# Editing a minibinder against a SpoVG family protein

The target is a SpoVG family protein from Bacteria candidate phyla.

Target sequence: MKDILSEVQITPIKARDGLVGFASFVYNDSFYFGSIGIYTRPQGGYRLTYPTRKGPSGNFNIFHPINRNIAEKIEKVIISKFENVTKMYARHSSFNTK

Starting binder: QDELFALPPGFLIINGKSSKVRRKLRKFMKKERELNLKWAEDGTITPEEKFEDYDEAFEEVMNS

Structure prediction before any mutation:
Amino acid sequence: MKDILSEVQITPIKARDGLVGFASFVYNDSFYFGSIGIYTRPQGGYRLTYPTRKGPSGNFNIFHPINRNIAEKIEKVIISKFENVTKMYARHSSFNTK
Amino acid sequence: QDELFALPPGFLIINGKSSKVRRKLRKFMKKERELNLKWAEDGTITPEEKFEDYDEAFEEVMNS
Repeated sequence: MKDILSEVQITPIKARDGLVGFASFVYNDSFYFGSIGIYTRPQGGYRLTYPTRKGPSGNFNIFHPINRNIAEKIEKVIISKFENVTKMYARHSSFNTK
Repeated sequence: QDELFALPPGFLIINGKSSKVRRKLRKFMKKERELNLKWAEDGTITPEEKFEDYDEAFEEVMNS
């Protein structure tokens, strides 16, 4: 069974204004999406932010999913991997780079 | 053909069935990771500077 996402990469960072990391992945062996932000939610948990560009009528996403099922799949995969990575570092406190 | 096309920063169209393309992509991903860390550290980076960094990184991979 072939996964639709591949080359998933998580880059944790020192928290900055809610930003805690970046993600990238290949979709359907054809599309690479990178520099996706991972932000904390005020209520806990995380959300993804897709890259934007300033245009004539305001900010535009350079790319983002429009299908709800695909968007949820991407979010689950990335956030699960991010939490696994950061949970390990938080246990050791050695990842704290203040 | 060997298809790795640059579009707006953060998005590439690839022939992911090609091992050559996957290898180049991984080189680009390594450079992009470095850029992400740089941008996160330097809060004064403008969108134009990010695009320039992307273009430079992509050209380095394509010329390697």

All structures and binding effects here are computed predictions, and none has been tested experimentally.

## 1. R33K

Arg33, in the binder's first helix, hydrogen-bonds to target Thr11 and the Ile10 backbone. Under R33K, the interface is predicted to become neither stronger nor weaker. Lysine loses both bonds but still rests against Thr11, so those bonds seem dispensable. The starting design remains the current lead.

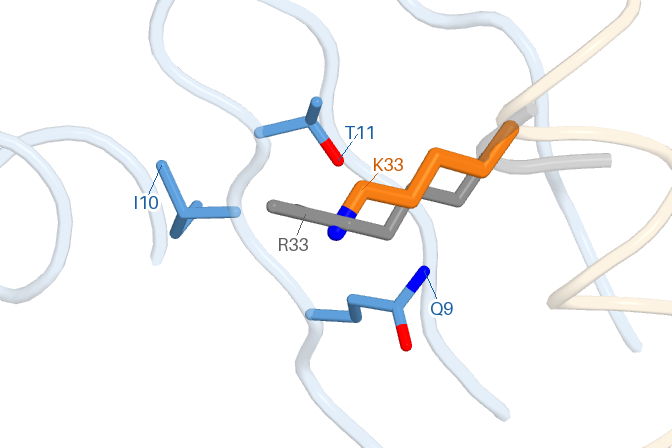
R33K beside target Gln9, Ile10 and Thr11, with the old side chain gray, the new one orange and target residues blue. These views use one predicted model apiece and draw its polar contacts as dashes; a bond that most other predictions lack is treated as absent in the text.

## 2. F51I

Phe51, in the binder's second helix, only grazes target Arg53. F51I appears inconsequential for predicted binding and is not kept. Isoleucine makes no lasting contact, and gains and losses elsewhere may cancel out.

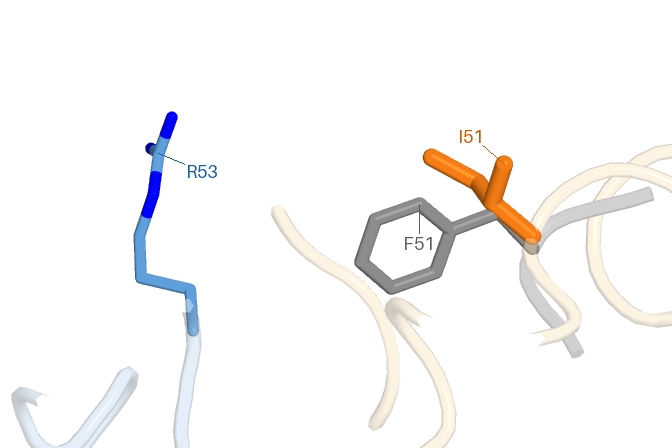
F51I beside target Arg53.

## 3. R33S+A40Y

Binder Arg33 bonds to target Ile10 and Thr11. Farther along the helix, Ala40 sits against target Ile13 and Phe22, its backbone bonded to Arg16. Given R33S+A40Y, the model expects diminished binding, and the pair is dropped.

Serine hardly reaches the target, tyrosine lies against target Leu19 and Phe22, and the binder shifts. Either lost reach or added bulk could be responsible.

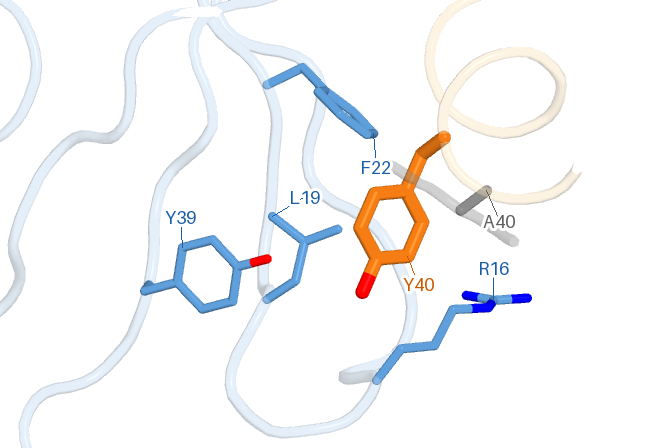
A40Y near target Arg16, Leu19 and Phe22, with the old binder laid onto the new pose.

## 4. I14H+N15K+F51W

Ile14, in the binder's second strand, touches target Val26 and pairs with the Ser30 backbone. Binder Asn15 and Phe51 brush target Asp29 and Arg53, respectively. Under these edits, the predicted interface becomes far weaker, so none is kept.

The variant cannot be placed reliably, leaving no contacts to interpret. Putting polar histidine on a hydrophobic patch is one possible cause.

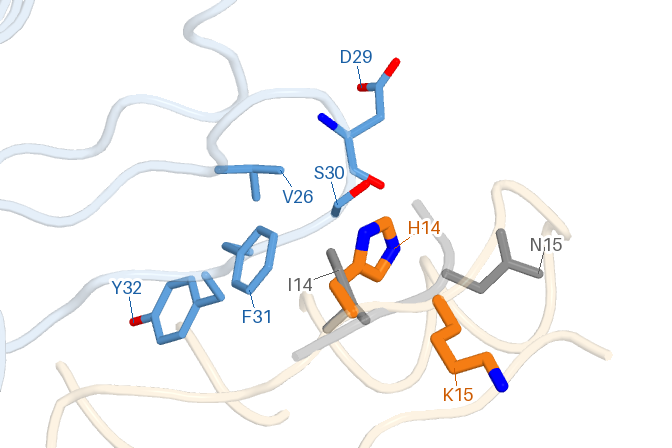
I14H+N15K with target Val26, Asp29 and Ser30.

## 5. M29R+L37I

In the binder's first helix, Met29 lies against target Glu7, Gln9 and Tyr32, and Leu37 against target Thr11. M29R+L37I appears beneficial to predicted binding and becomes the current lead.

Arg29 still touches Gln9 and Tyr32, and adds a salt bridge to Glu7 and hydrogen bonds to target Ser24 and the Glu7 backbone. Ile37 simply keeps the Thr11 contact. Arginine plausibly suits this polar site by combining a long stem with a charged tip, though neither edit is tested alone.

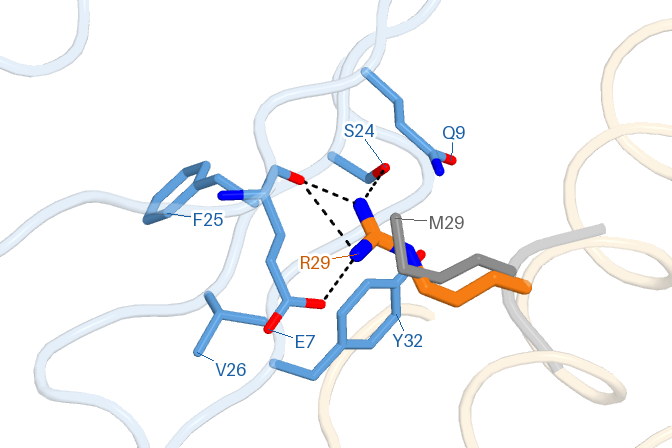
M29R among target Glu7, Gln9, Ser24 and Tyr32.

## 6. K27L+T44P+P47E

Binder Lys27 (first helix), Thr44 (loop) and Pro47 (second helix) have no consistent target partners. Given these edits, the model expects essentially unaltered binding, and the current lead stays. Glu47 now reaches target Arg53, to no evident advantage.

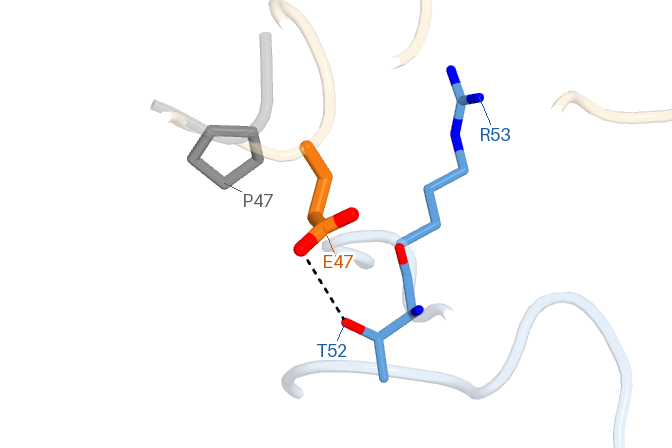
P47E beside target Thr52 and Arg53.

## 7. E41D

Glu41, late in the binder's first helix, hydrogen-bonds to target Arg16 through its backbone. Under E41D, the modeled interface is about as strong as before, and the edit is left out. Aspartate only skims Arg16, suggesting that this bond matters little or is offset by a new salt bridge from binder Lys17 to target Asp29.

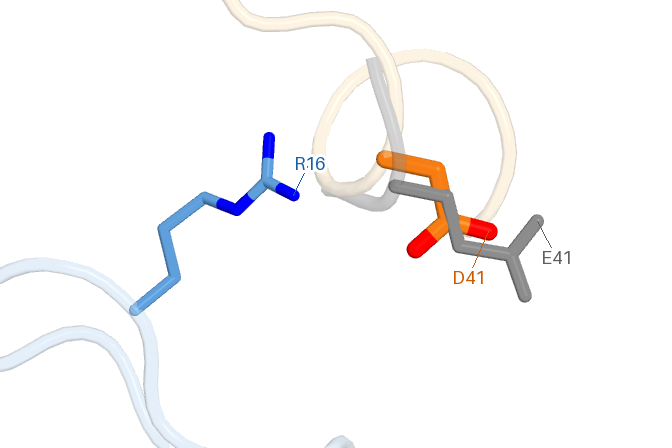
E41D beside target Arg16.

## 8. L12F+N36L+K50Q

Binder Leu12, in the second strand, lies against target Tyr32 and pairs with its backbone. Asn36, in the first helix, touches target Phe22 and hydrogen-bonds to Ser35, while binder Lys50 has no steady partner. The combination appears detrimental to predicted binding and is dropped.

Phe12 preserves leucine's contacts and Gln50 stays free. Leu36 touches Phe22 and Ser35, but its side chain cannot hydrogen-bond, making it a plausible cause.

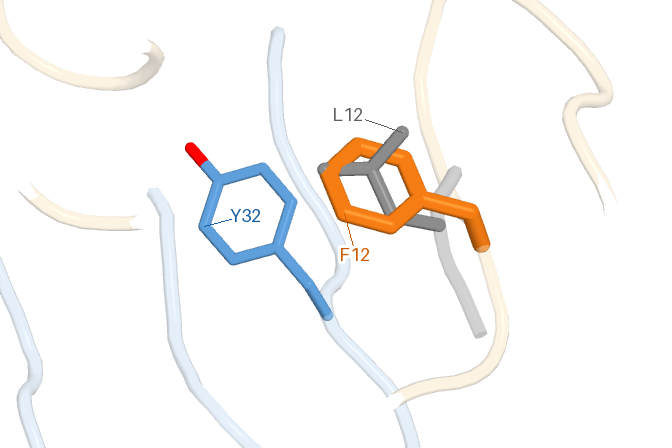
L12F beside target Tyr32.

## 9. F11I+F51E+D55R

Phe11, in the binder's second strand, contacts target Phe31, Phe33 and Phe63. In the current lead's second helix, Phe51 leans on target Arg53 and Ile62, while Asp55 has no steady partner. Given these edits, the model expects improved binding, and all three carry forward.

Ile11 trades Phe31 for Ile62 within the same hydrophobic patch, Glu51 forms a salt bridge with Arg53, and Arg55 stays free. Binder Tyr54 also gains a hydrogen bond to target Ser35. Charge pairing and a better fit may both help, but their shares are unknown.

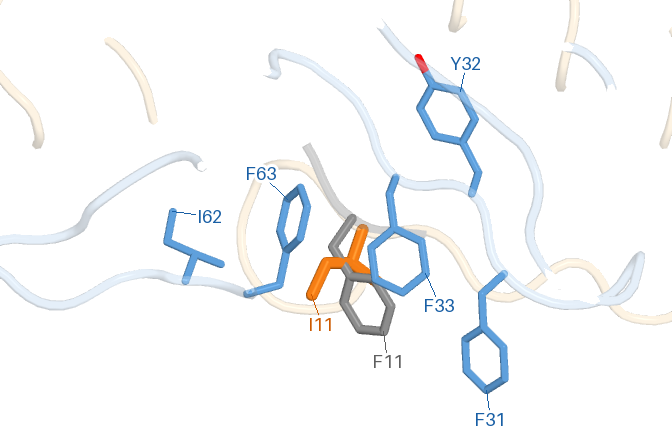
F11I among target Phe31, Phe33, Ile62 and Phe63.

## 10. P8A

Pro8, in the binder's first strand, only brushes target Arg53 and Ile62. Under P8A, the interface is predicted to become stronger, and this variant becomes the current lead. Alanine merely grazes Ile62, so the contacts do not explain the gain.

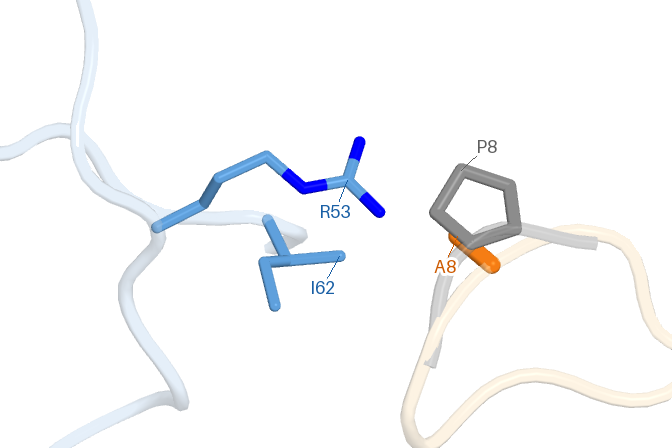
P8A near target Arg53 and Ile62.

## 11. N36L+Y54F

Binder Asn36 and Tyr54 both hydrogen-bond to target Ser35, and Asn36 also touches target Phe22. N36L+Y54F appears detrimental to predicted binding and is not kept.

Leu36 retains the packing and Phe54 scarcely reaches Ser35. Both hydrogen bonds vanish with little change in side-chain size, which suggests that this serine prefers polar partners.

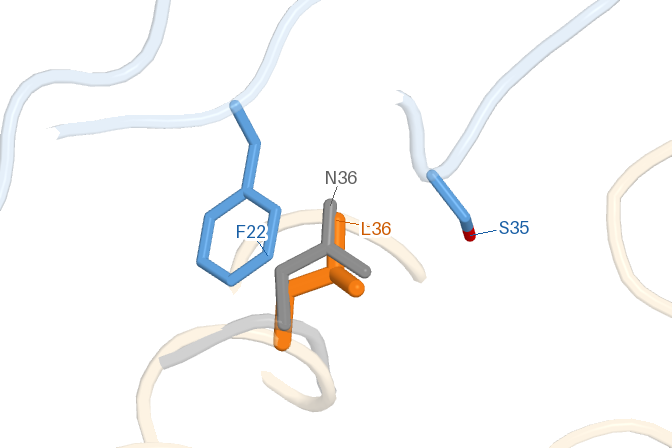
N36L beside target Phe22 and Ser35.

## 12. R33A

In the current lead, Arg33 hydrogen-bonds to target Gln9. Given R33A, the model expects diminished binding, so arginine stays. Alanine makes only glancing contact with target Gln9 and Thr11. Since lysine is tolerated in the starting design, length or positive charge probably matters more than a particular bond.

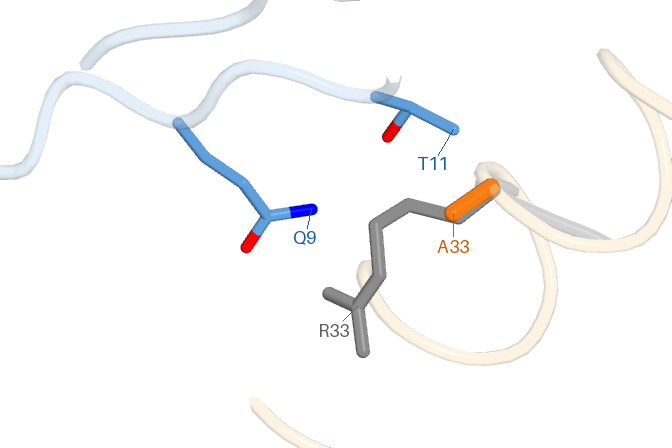
R33A beside target Gln9 and Thr11.

## 13. I14Y+Y54T

Binder Ile14 sits against target Val26 and Ser30, and binder Tyr54 bonds to target Ser35. Under I14Y+Y54T, the predicted interface weakens, and the pair is dropped.

Tyr14 keeps the strand pairing and spreads onto target Asp29 and Phe31, but Thr54 falls short of Ser35. The lost bond may outweigh the added contacts, or the larger ring may itself fit poorly.

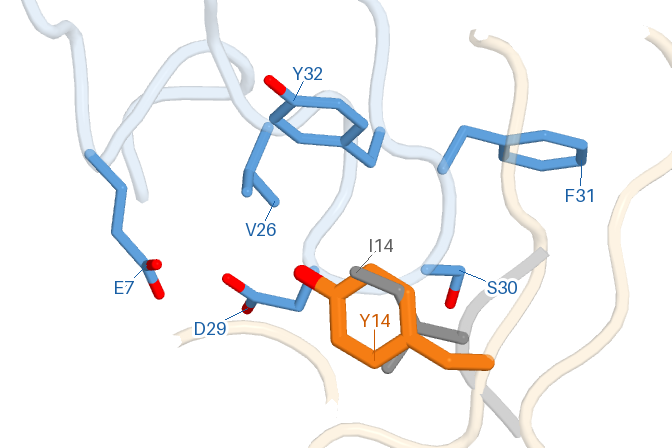
I14Y among target Val26, Asp29, Ser30 and Phe31.

## 14. F28P+R33Y

In the binder's first helix, Phe28 rests on target Tyr32 and Arg33 bonds to target Gln9. F28P+R33Y appears severely detrimental to predicted binding and is discarded.

No dependable bound arrangement emerges. Proline lacks the backbone hydrogen that a helix needs and may disrupt this one, although Tyr33 could also contribute.

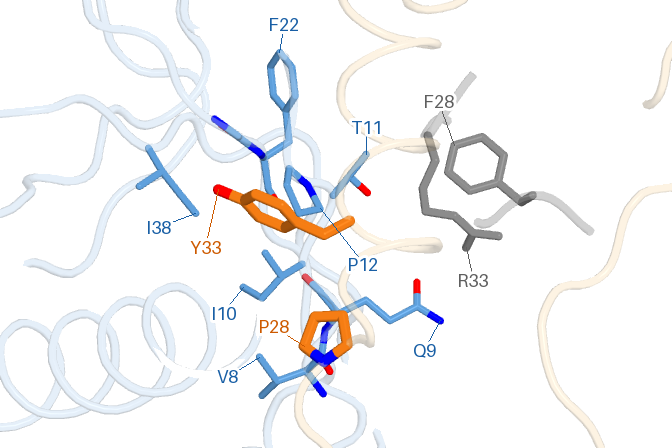
F28P+R33Y laid onto the earlier design's pose, near target Gln9, Ile10, Thr11 and Phe22.

## 15. P9E+N36L+T44P

Pro9, in the loop between the binder's first two strands, contacts target Arg53 and Ile62. Binder Asn36 bonds to target Ser35, and binder Thr44 is free. Given these edits, the model expects diminished binding, and the current lead stands.

Glu9 forms a salt bridge with Arg53 and still touches Ile62, while Pro44 grazes target Arg16. Binder positions 32 and 36 both lose hydrogen bonds to Ser35, which may explain part of the decline.

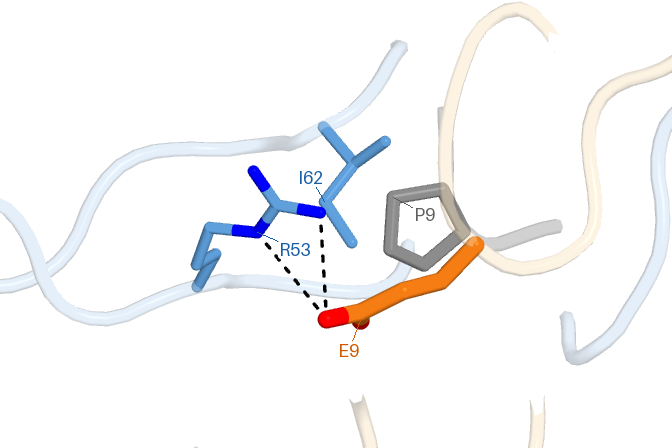
P9E beside target Arg53 and Ile62.

## 16. P9E+I11A+N36L

Binder Pro9 touches target Arg53 and Ile62, Ile11 meets target Phe33 and Phe63, and Asn36 bonds to target Ser35. Under this combination, the modeled interface becomes weaker, so nothing carries forward.

Glu9 again pairs with Arg53, and Leu36 again lacks the hydrogen bond. Ala11 reaches both rings but presumably buries less surface. Any of the three could contribute.

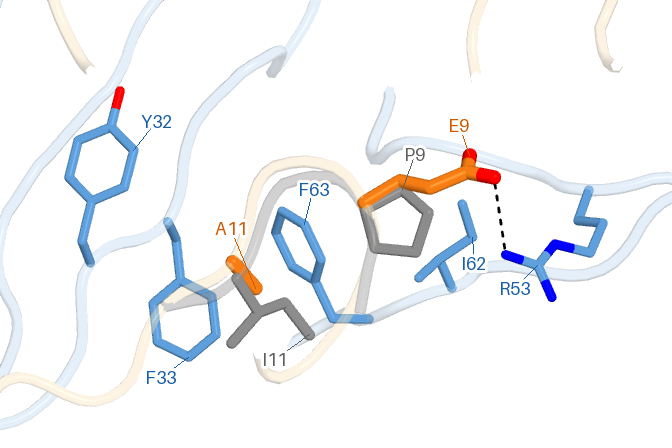
P9E+I11A near target Phe33, Arg53, Ile62 and Phe63.

## 17. P9E

Here only binder Pro9 changes, at its site against target Arg53 and Ile62. P9E appears detrimental to predicted binding, and proline stays.

Glutamate forms the Arg53 salt bridge but leaves Ile62. Variants 15 and 16 keep that Ile62 contact and also decline, albeit with other edits, so the shared cost may be losing proline's restraint on the loop.

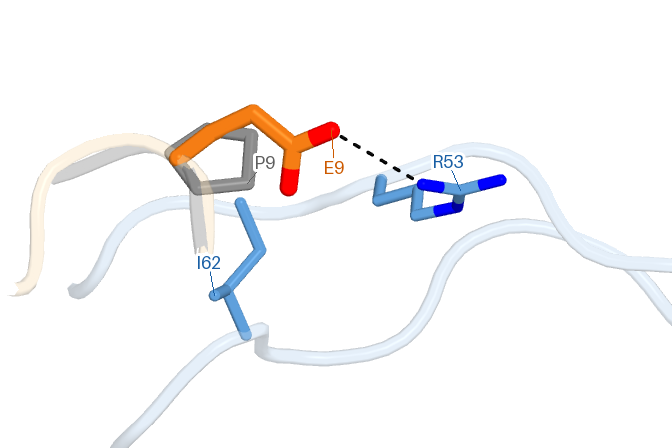
P9E with target Arg53 and Ile62.

## 18. R29M+N36L+E51F

Binder Arg29 bonds to target Glu7 and Ser24, Asn36 to target Ser35, and Glu51 to target Arg53. Given these edits, the model expects greatly diminished binding, and the variant is discarded.

Met29 still touches target Gln9 and Tyr32, Leu36 touches target Phe22 and Ser35, and Phe51 touches Arg53, but the hydrogen bonds and salt bridges at all three positions are gone. Packing alone seems a poor substitute.

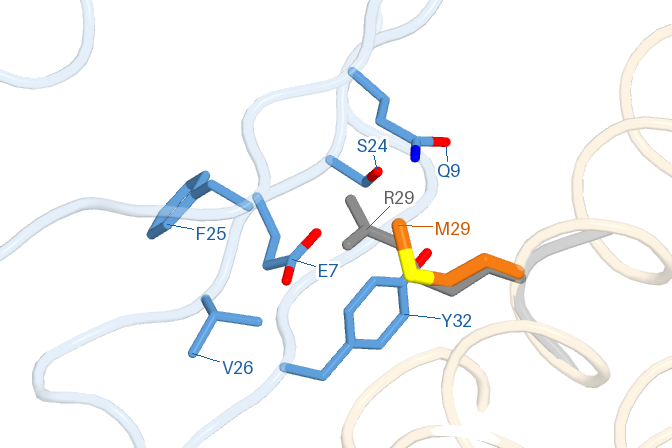
R29M among target Glu7, Gln9, Ser24 and Tyr32.

## 19. L12E+R29L+E51D

Binder Leu12 lies along target Tyr32, while binder Arg29 and Glu51 form salt bridges with target Glu7 and Arg53. Under these edits, the predicted interface becomes far weaker, and the current lead stays.

Glu12 keeps the backbone pairing but puts a charge beside the aromatic ring. Leu29 touches Tyr32 and bonds to target Gln9 through its backbone, yet loses Glu7, and the shorter Asp51 hardly reaches Arg53. Losing both salt bridges, as in variant 18, is a likely contributor.

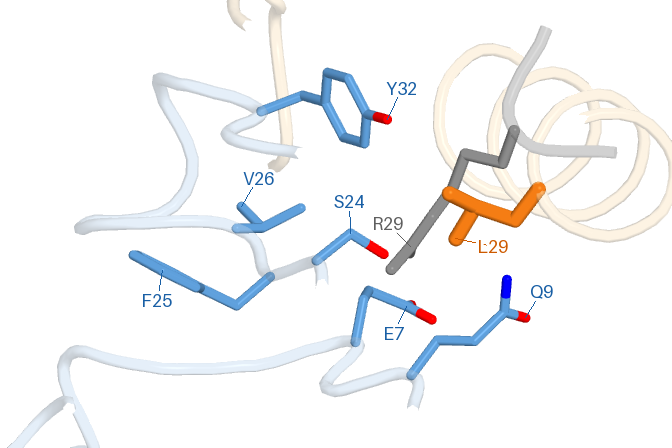
R29L among target Glu7, Gln9, Ser24 and Tyr32.

## What this target wants from a binder

The best design is variant 10, which carries P8A+F11I+M29R+L37I+F51E+D55R. It is predicted to bind far better than the start, with a confidently modeled interface.

Final binder: QDELFALAPGILIINGKSSKVRRKLRKFRKKERELNIKWAEDGTITPEEKEEDYREAFEEVMNS

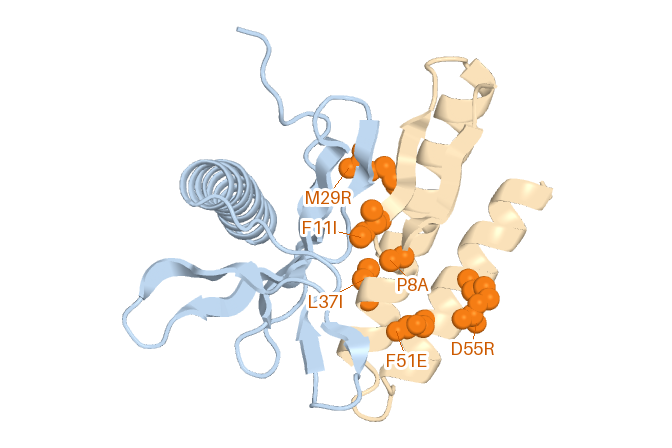
The final complex, with the target pale blue, the binder pale orange and side chains that differ from the start as orange spheres.

The predictions favor a hydrophobic strand laid alongside the target's own. Binder Gly10, Leu12 and Ile14 pair with the backbones of target Gly34, Tyr32 and Ser30. Binder Ile11 covers target Phe33 and Phe63, while binder Ile13 and Ile14 meet target Phe31 and Val26. From the first helix, Leu25 and Phe28 close around target Tyr32. Ahead of the strand, single edits support alanine over proline at binder position 8 and proline over glutamate at 9.

Around this core, the predictions favor polar side chains that reach their partners: Arg29 for target Glu7 and Ser24, Glu51 for target Arg53, and a long basic residue at 33 for target Gln9 and Thr11. Binder Glu32, Asn36 and Tyr54 supply hydrogen bonds to target Ser35. The evidence for positions 11, 29, 36 and 54, and for glutamate at 51, comes from combined edits and is less certain.

The predictions argue against swapping those polar groups for hydrophobic or much shorter ones, and probably against proline within the first helix. They also caution against adding contacts for their own sake, since even a new salt bridge can accompany weaker predicted binding.